Designing a nanobody against a bacterial plasmid stabilization system protein

Target sequence: MAYAIEYSPDAVEHLDAMSARDQRRVLDSVERQLSHEPRVETRNRKPMRPNPLAPWELRIGDLRVYYDVMDAPEAVVQVLAVGIMRRNRIWIGGVEFEL

Starting nanobody: QVQLVESGGGLVQPGGSLRLSCVASGFTFSDEYHVYMGWFRQAPGKEREGLSRIRVGSDILTSYSDSVKGRFTISRDNAKNTVYLQMNSLKPEDTAVYYCARAERLSSDAGGYDYWGQGTQVTVSS

Modelled complex:
Amino acid sequence: MAYAIEYSPDAVEHLDAMSARDQRRVLDSVERQLSHEPRVETRNRKPMRPNPLAPWELRIGDLRVYYDVMDAPEAVVQVLAVGIMRRNRIWIGGVEFEL
Amino acid sequence: QVQLVESGGGLVQPGGSLRLSCVASGFTFSDEYHVYMGWFRQAPGKEREGLSRIRVGSDILTSYSDSVKGRFTISRDNAKNTVYLQMNSLKPEDTAVYYCARAERLSSDAGGYDYWGQGTQVTVSS
Repeated sequence: MAYAIEYSPDAVEHLDAMSARDQRRVLDSVERQLSHEPRVETRNRKPMRPNPLAPWELRIGDLRVYYDVMDAPEAVVQVLAVGIMRRNRIWIGGVEFEL
Repeated sequence: QVQLVESGGGLVQPGGSLRLSCVASGFTFSDEYHVYMGWFRQAPGKEREGLSRIRVGSDILTSYSDSVKGRFTISRDNAKNTVYLQMNSLKPEDTAVYYCARAERLSSDAGGYDYWGQGTQVTVSS
């Protein structure tokens, strides 16, 4: 079952602030890894403890994608935030978050 | 030369629907890998507001502003080189000139778009 990919306004802002290369890395990886079985845990797709960002995390090197999955009324992966891991800290839109 | 031509605007009553079209020329959607088409609007006295965007040529990727999510749907037909905006449950606040635009990256605001159409007027009034 293929999932459509939708990006929140916040996620688009996070991506717009990235270099063109990093933006492409995120967009390509999200399509490749989240269009199918977005709730199957892998080395790169992890469920999250309760937090203000999202129930799921996709890891792309140092980049992090925070997403939710809707099955109804349509199969959709909602990308809610995009950030970068630096020295064991998550930075989203230039702001550090504790997760 | 890239040209974008909007159509489908007009007068409609509150609660009604309209479908806007944007026909592109000077490039072919299916030949593009990193091209995004977007819909914007500008009401008198207000800044141009981004509404929705869609990737063309590759797998579908969409985004919606909070002001239109659930009421407006962006779609494309790569074979016709055309992007659509289906607008449902229209409100007087949706009255504006609607613009189609093109960018070569996913962008949050109008400054990231390098080509623009001339616009089509949408008026929502009793």

The site combines a target strand (I5 to Y7) with helices bearing hydrophobic V12 and L27 and acidic E13, D16, D28 and E31. The binder's CDR2 loop meets the strand and E31, CDR3 lies around D16, and CDR1 touches R24. Numbering is sequential along each chain.

All structures and binding changes here are computed, with none measured in the lab. Each candidate is made from the running best, initially the starting nanobody, and compared with it.

1. In which direction does R55H push binding? Sharply downward, the prediction says. In CDR2, R55 forms a salt bridge with target E31, and with the shorter, mostly neutral histidine the binder cannot be placed reliably. Losing that bridge with nothing in return may contribute.

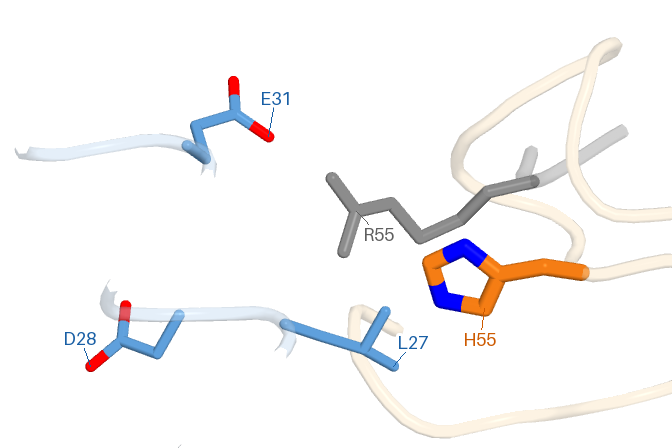
R55H near target L27, D28 and E31, with the old side chain gray, the new one orange and target residues blue. Only one of the repeated predictions is pictured each time, with dashes for its possible hydrogen bonds; the text follows the consensus of the predictions, so the two can differ.

2. Does S58G leave binding better or worse? Far worse, as modelled, with no dependable binding arrangement. S58 in CDR2 only grazes target E31, so contacts explain little; glycine may make the loop too flexible.

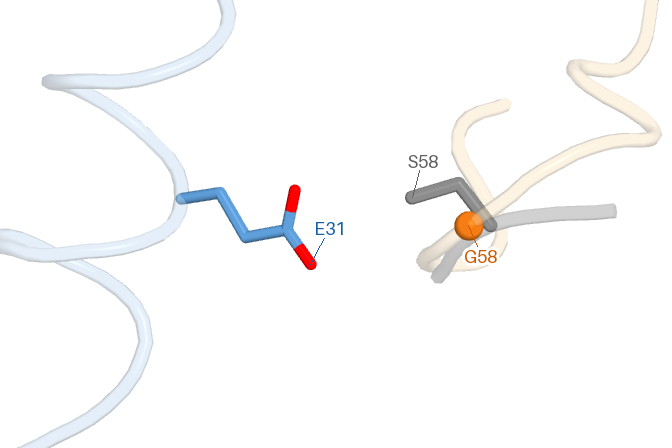
S58G laid onto the earlier pose, beside target E31.

3. True or false: R105V changes binding very little? False; predicted binding deteriorates greatly. In CDR3, R105 forms a salt bridge with target D16, hydrogen-bonds to the D16 and M18 backbone, and rests against Q23. Short, branched valine probably cannot span this surface, and the binder's placement becomes uncertain.

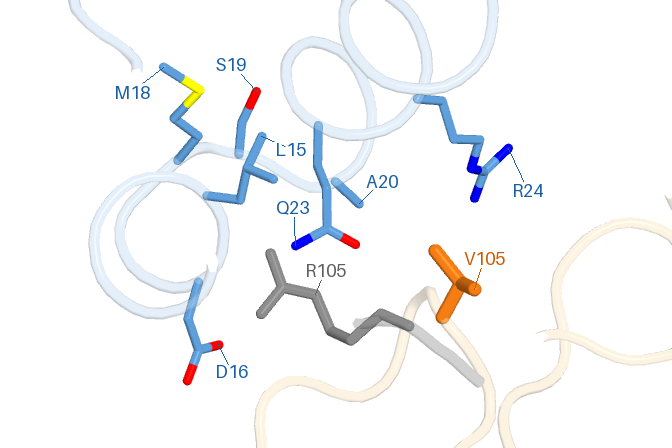
R105V laid onto the earlier pose, near target D16, M18, A20 and Q23.

4. Does the L61W/S108H candidate retain less affinity than the running best? Yes, much less is predicted. CDR2's L61 lies against target Y7 and L27, while CDR3's S108 touches target V12 and E13 and hydrogen-bonds to D16. No trustworthy complex emerges. Either larger ring might crowd the interface, but their effects cannot be separated.

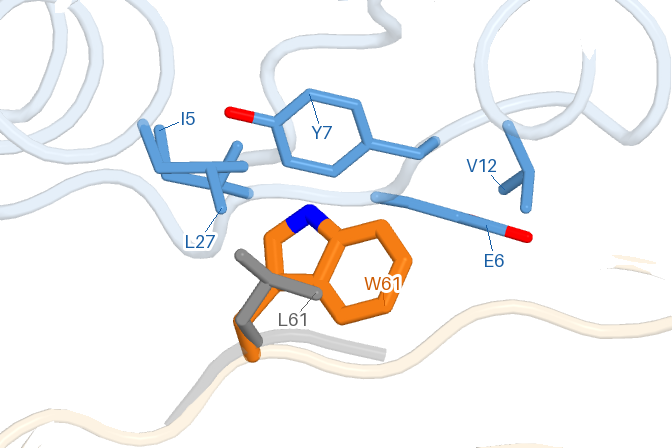
L61W laid onto the earlier pose, near target Y7, V12 and L27.

5. Would L106D hurt the binder's grip? Yes, it is expected to weaken it severely. L106 in CDR3 nestles against target V12 and L27. Burying a charged aspartate in this oily patch is probably costly, and the candidate finds no convincing fit.

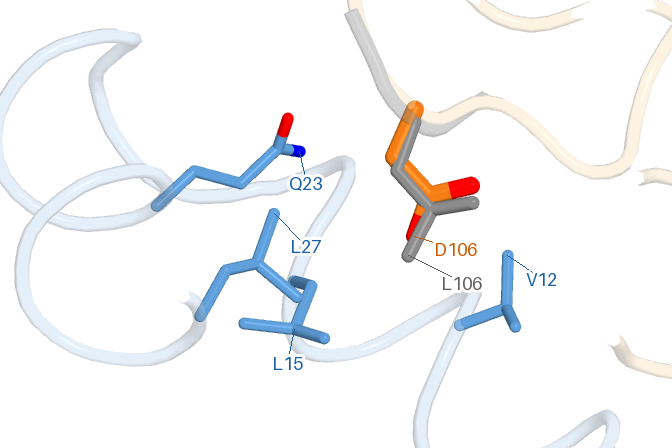
L106D laid onto the earlier pose, near target V12, L15, Q23 and L27.

6. Which way does H34W move binding? Steeply downward, by computation. H34 in CDR1 leans on target R24, whereas tryptophan leaves the binding geometry unresolved. Its double ring may be too bulky here.

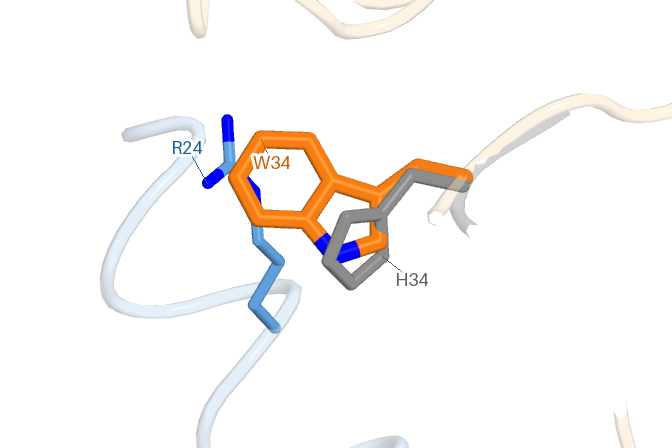
H34W laid onto the earlier pose, beside target R24.

7. Is binding better or worse with S108K? Better, in the prediction, and this becomes the running best. Serine's hydrogen bonds to target D16 give way to a salt bridge with E13, while lysine still lies along D16. Positive charge seems to suit this acidic helix. Elsewhere, binder H34, R53 and R55 gain contacts with target D28, D16 and L27, respectively, while binder T62 loses its backbone pairing with the target strand.

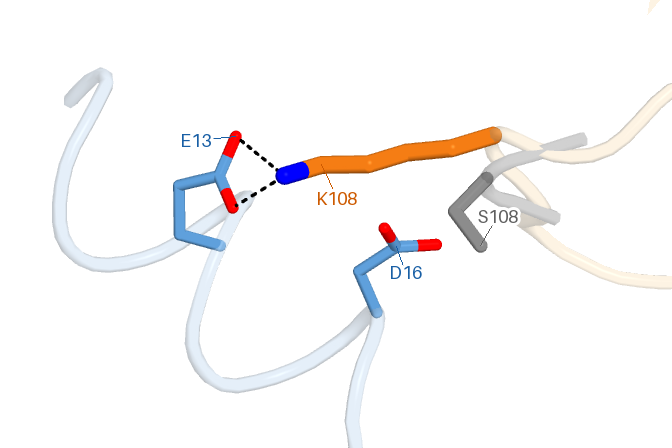
S108K near target E13 and D16, with the old binder laid onto the new pose.

8. Is it true that Y33R makes little difference? No; modelled binding improves greatly, and the replacement is kept alongside K108. In CDR1, tyrosine merely brushes target E31, but arginine forms salt bridges with D28 and E31. Matching this acidic patch likely explains the gain.

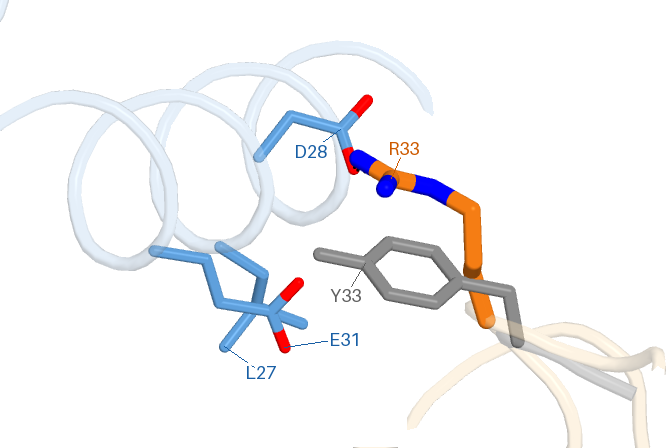
Y33R with target L27, D28 and E31.

9. Does the S107R candidate hold less affinity? Yes, far less, as computed. S107 in CDR3 hardly reaches target D16; arginine instead lies against Y7 and V12, and the binder shifts. Salt bridges from binder R33 to target E31 and from binder R53 to target D16 disappear, suggesting that making room for arginine disrupts better contacts.

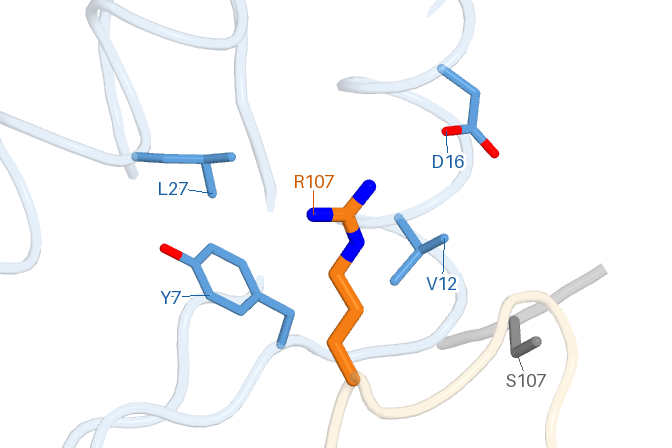
S107R near target Y7, V12 and D16, with the old binder laid onto the new pose.

10. Would D59A loosen the grip? No, binding is predicted to hold about steady, so D59 stays. This CDR2 aspartate touches target I5 and sits near the like-charged E31. Alanine removes the repulsion but makes only faint contact, and binder S58 loses a hydrogen bond to target E31. These effects may cancel.

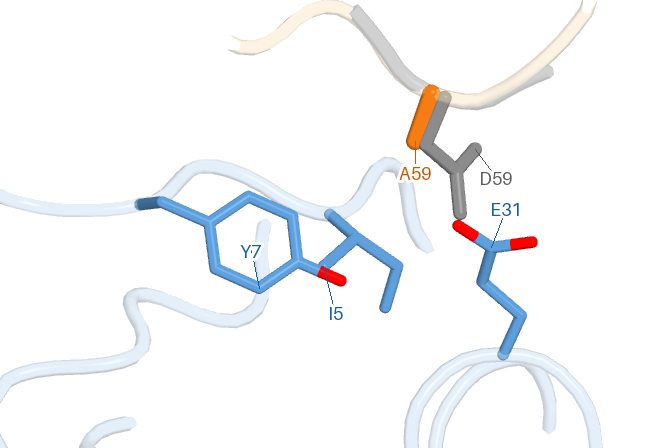
D59A with target I5, Y7 and E31.

11. In which direction does E104D push binding? Nowhere much, in the model, and the running best stands. E104 in CDR3 only skims target R24, and the shorter aspartate makes no lasting contact, so there is apparently little to lose.

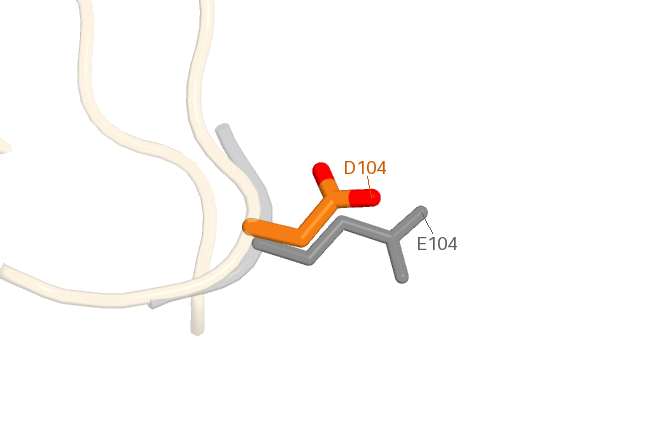
E104D, with no target residue close enough to draw.

12. Does H34E leave the binder better or worse off? Predicted binding is far worse. H34 now rests against target R24 and L27 and hydrogen-bonds to D28. Glutamate would probably repel that aspartate, and no reliable bound arrangement emerges.

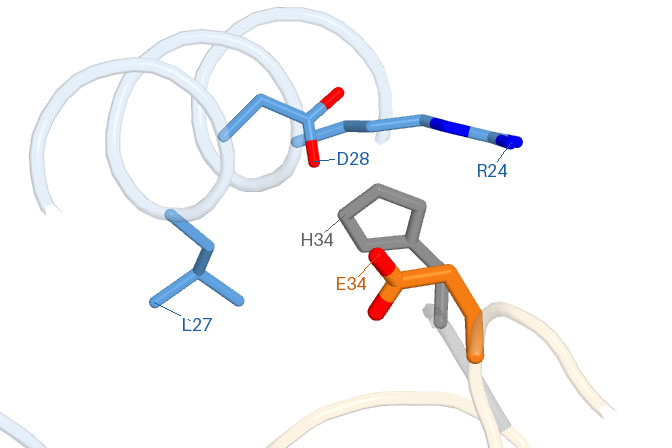
H34E with target R24, L27 and D28.

13. True or false: S58T/R105L leaves binding nearly unchanged? False; computed binding falls sharply. Threonine loses serine's hydrogen bond to target E31. Leucine loses arginine's bond to the target M18 backbone and most of its contact with A20. Binder L106 also loses its backbone bond to target Q23, though binder I60 gains one to I5. Either replacement, or both, could be responsible.

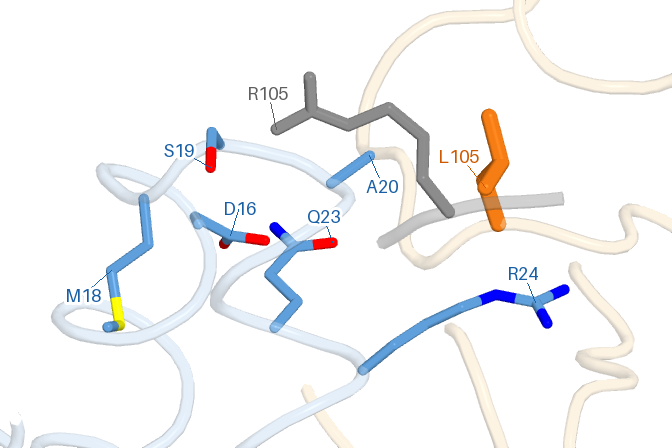
R105L with target D16, M18, A20 and Q23.

14. Does the R55L/D59S candidate retain less affinity? No, it is predicted to hold much more, and both replacements carry forward. Leucine keeps arginine's contact with target L27, while serine still touches target I5 without setting a negative charge beside E31. Binder I60 gains backbone pairing with target I5. A better hydrophobic match and reduced repulsion may both help, but neither replacement is tested alone.

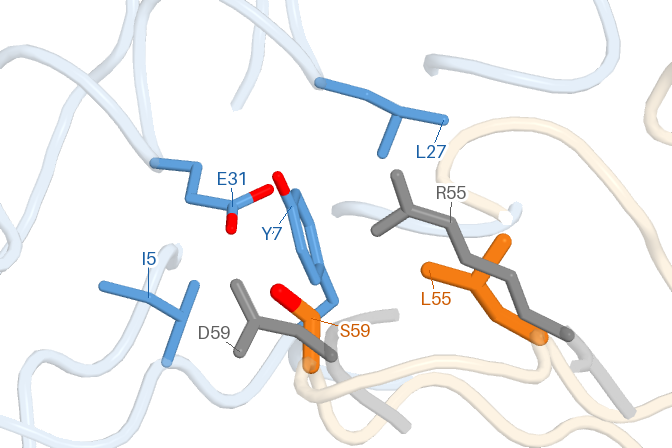
R55L/D59S with target I5, Y7, L27 and E31.

15. Would R33Y hurt the grip? Yes, it weakens modelled binding, so arginine stays. By now R33 only brushes target L27, D28 and E31, and tyrosine likewise grazes L27 and D28. Binder S59 and E104 even gain polar contacts, so contacts do not explain the drop. Longer-range attraction to the acidic patch may favor arginine.

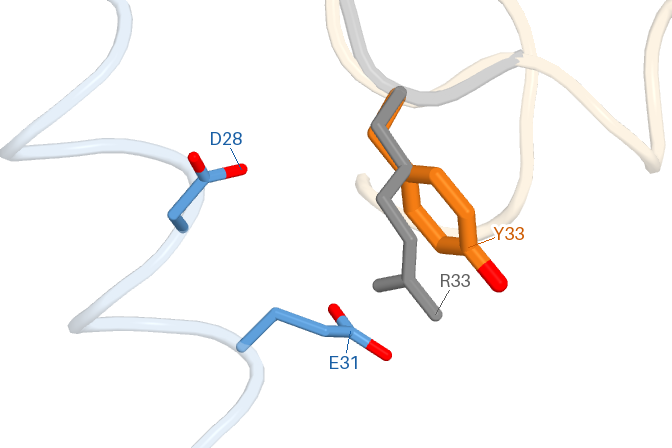
R33Y with target D28 and E31.

16. Which way does L61R send binding? Far downward, according to the prediction. L61 now sits against target Y7 and V12, and with arginine the binder has no clear placement. This hydrophobic surface probably tolerates a buried charge poorly.

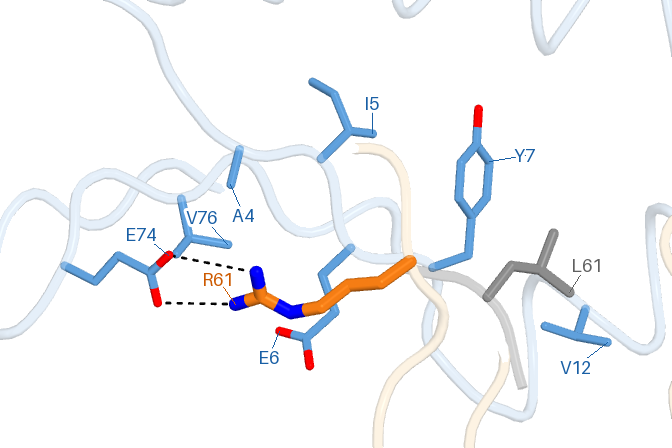
L61R with target I5, E6, Y7 and V12.

17. Is binding better or worse with R105Y? Neither; predicted binding looks about equal, and R105 remains. Tyrosine gives up the hydrogen bond to the target M18 backbone but stays against A20. Set beside the valine and leucine candidates, this suggests that covering the surface matters more here than charge.

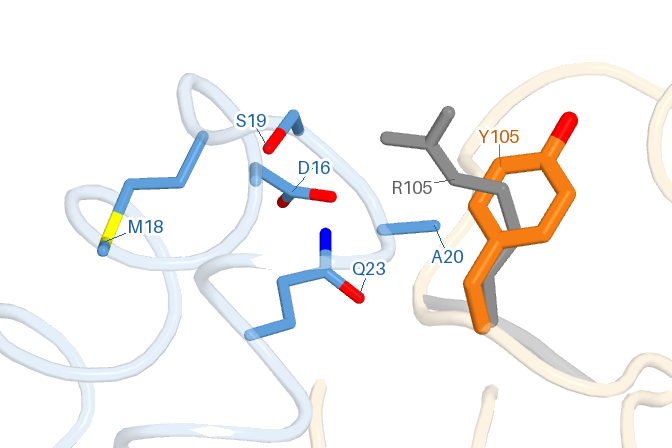
R105Y with target M18, A20 and Q23.

The best design overall is candidate 14, which carries Y33R/R55L/D59S/S108K. It is predicted to bind far better than the start, with a confidently modelled interface.

Final sequence: QVQLVESGGGLVQPGGSLRLSCVASGFTFSDERHVYMGWFRQAPGKEREGLSRILVGSSILTSYSDSVKGRFTISRDNAKNTVYLQMNSLKPEDTAVYYCARAERLSKDAGGYDYWGQGTQVTVSS

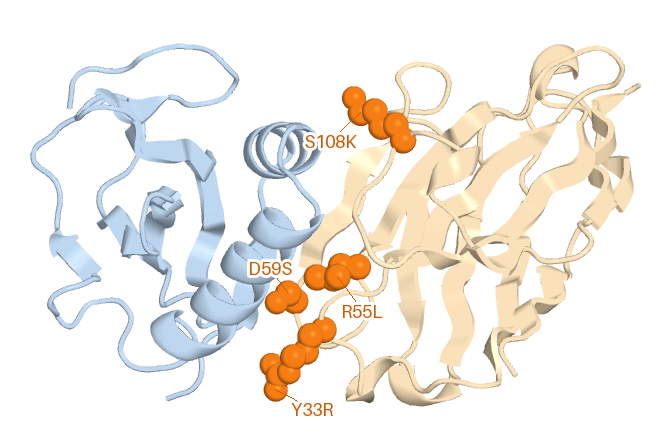
The final complex, with the target pale blue, the binder pale orange and side chains that differ from the start as orange spheres.

The predictions favor a binder with a hydrophobic center: L55 against target L27, L61 against target Y7 and V12, and L106 against target V12 and L15. Beside it, the binder's I60 backbone pairs with target I5 and Y7, next to a small, neutral S59. Around this center they favor positive charge, with K108 meeting target E13, R53 meeting target D16, and R33 lying near target D28 and E31. Binder position 34 suits histidine, which hydrogen-bonds to target D28, and position 105 suits a large side chain, arginine or tyrosine, over target A20.

The predictions argue against charge at binder positions 61 and 106, a bulky or acidic residue at 34, histidine at 55, glycine at 58, valine at 105 and arginine at 107. Even on this acidic site, positive charge appears to help only where it fits without disturbing the hydrophobic center.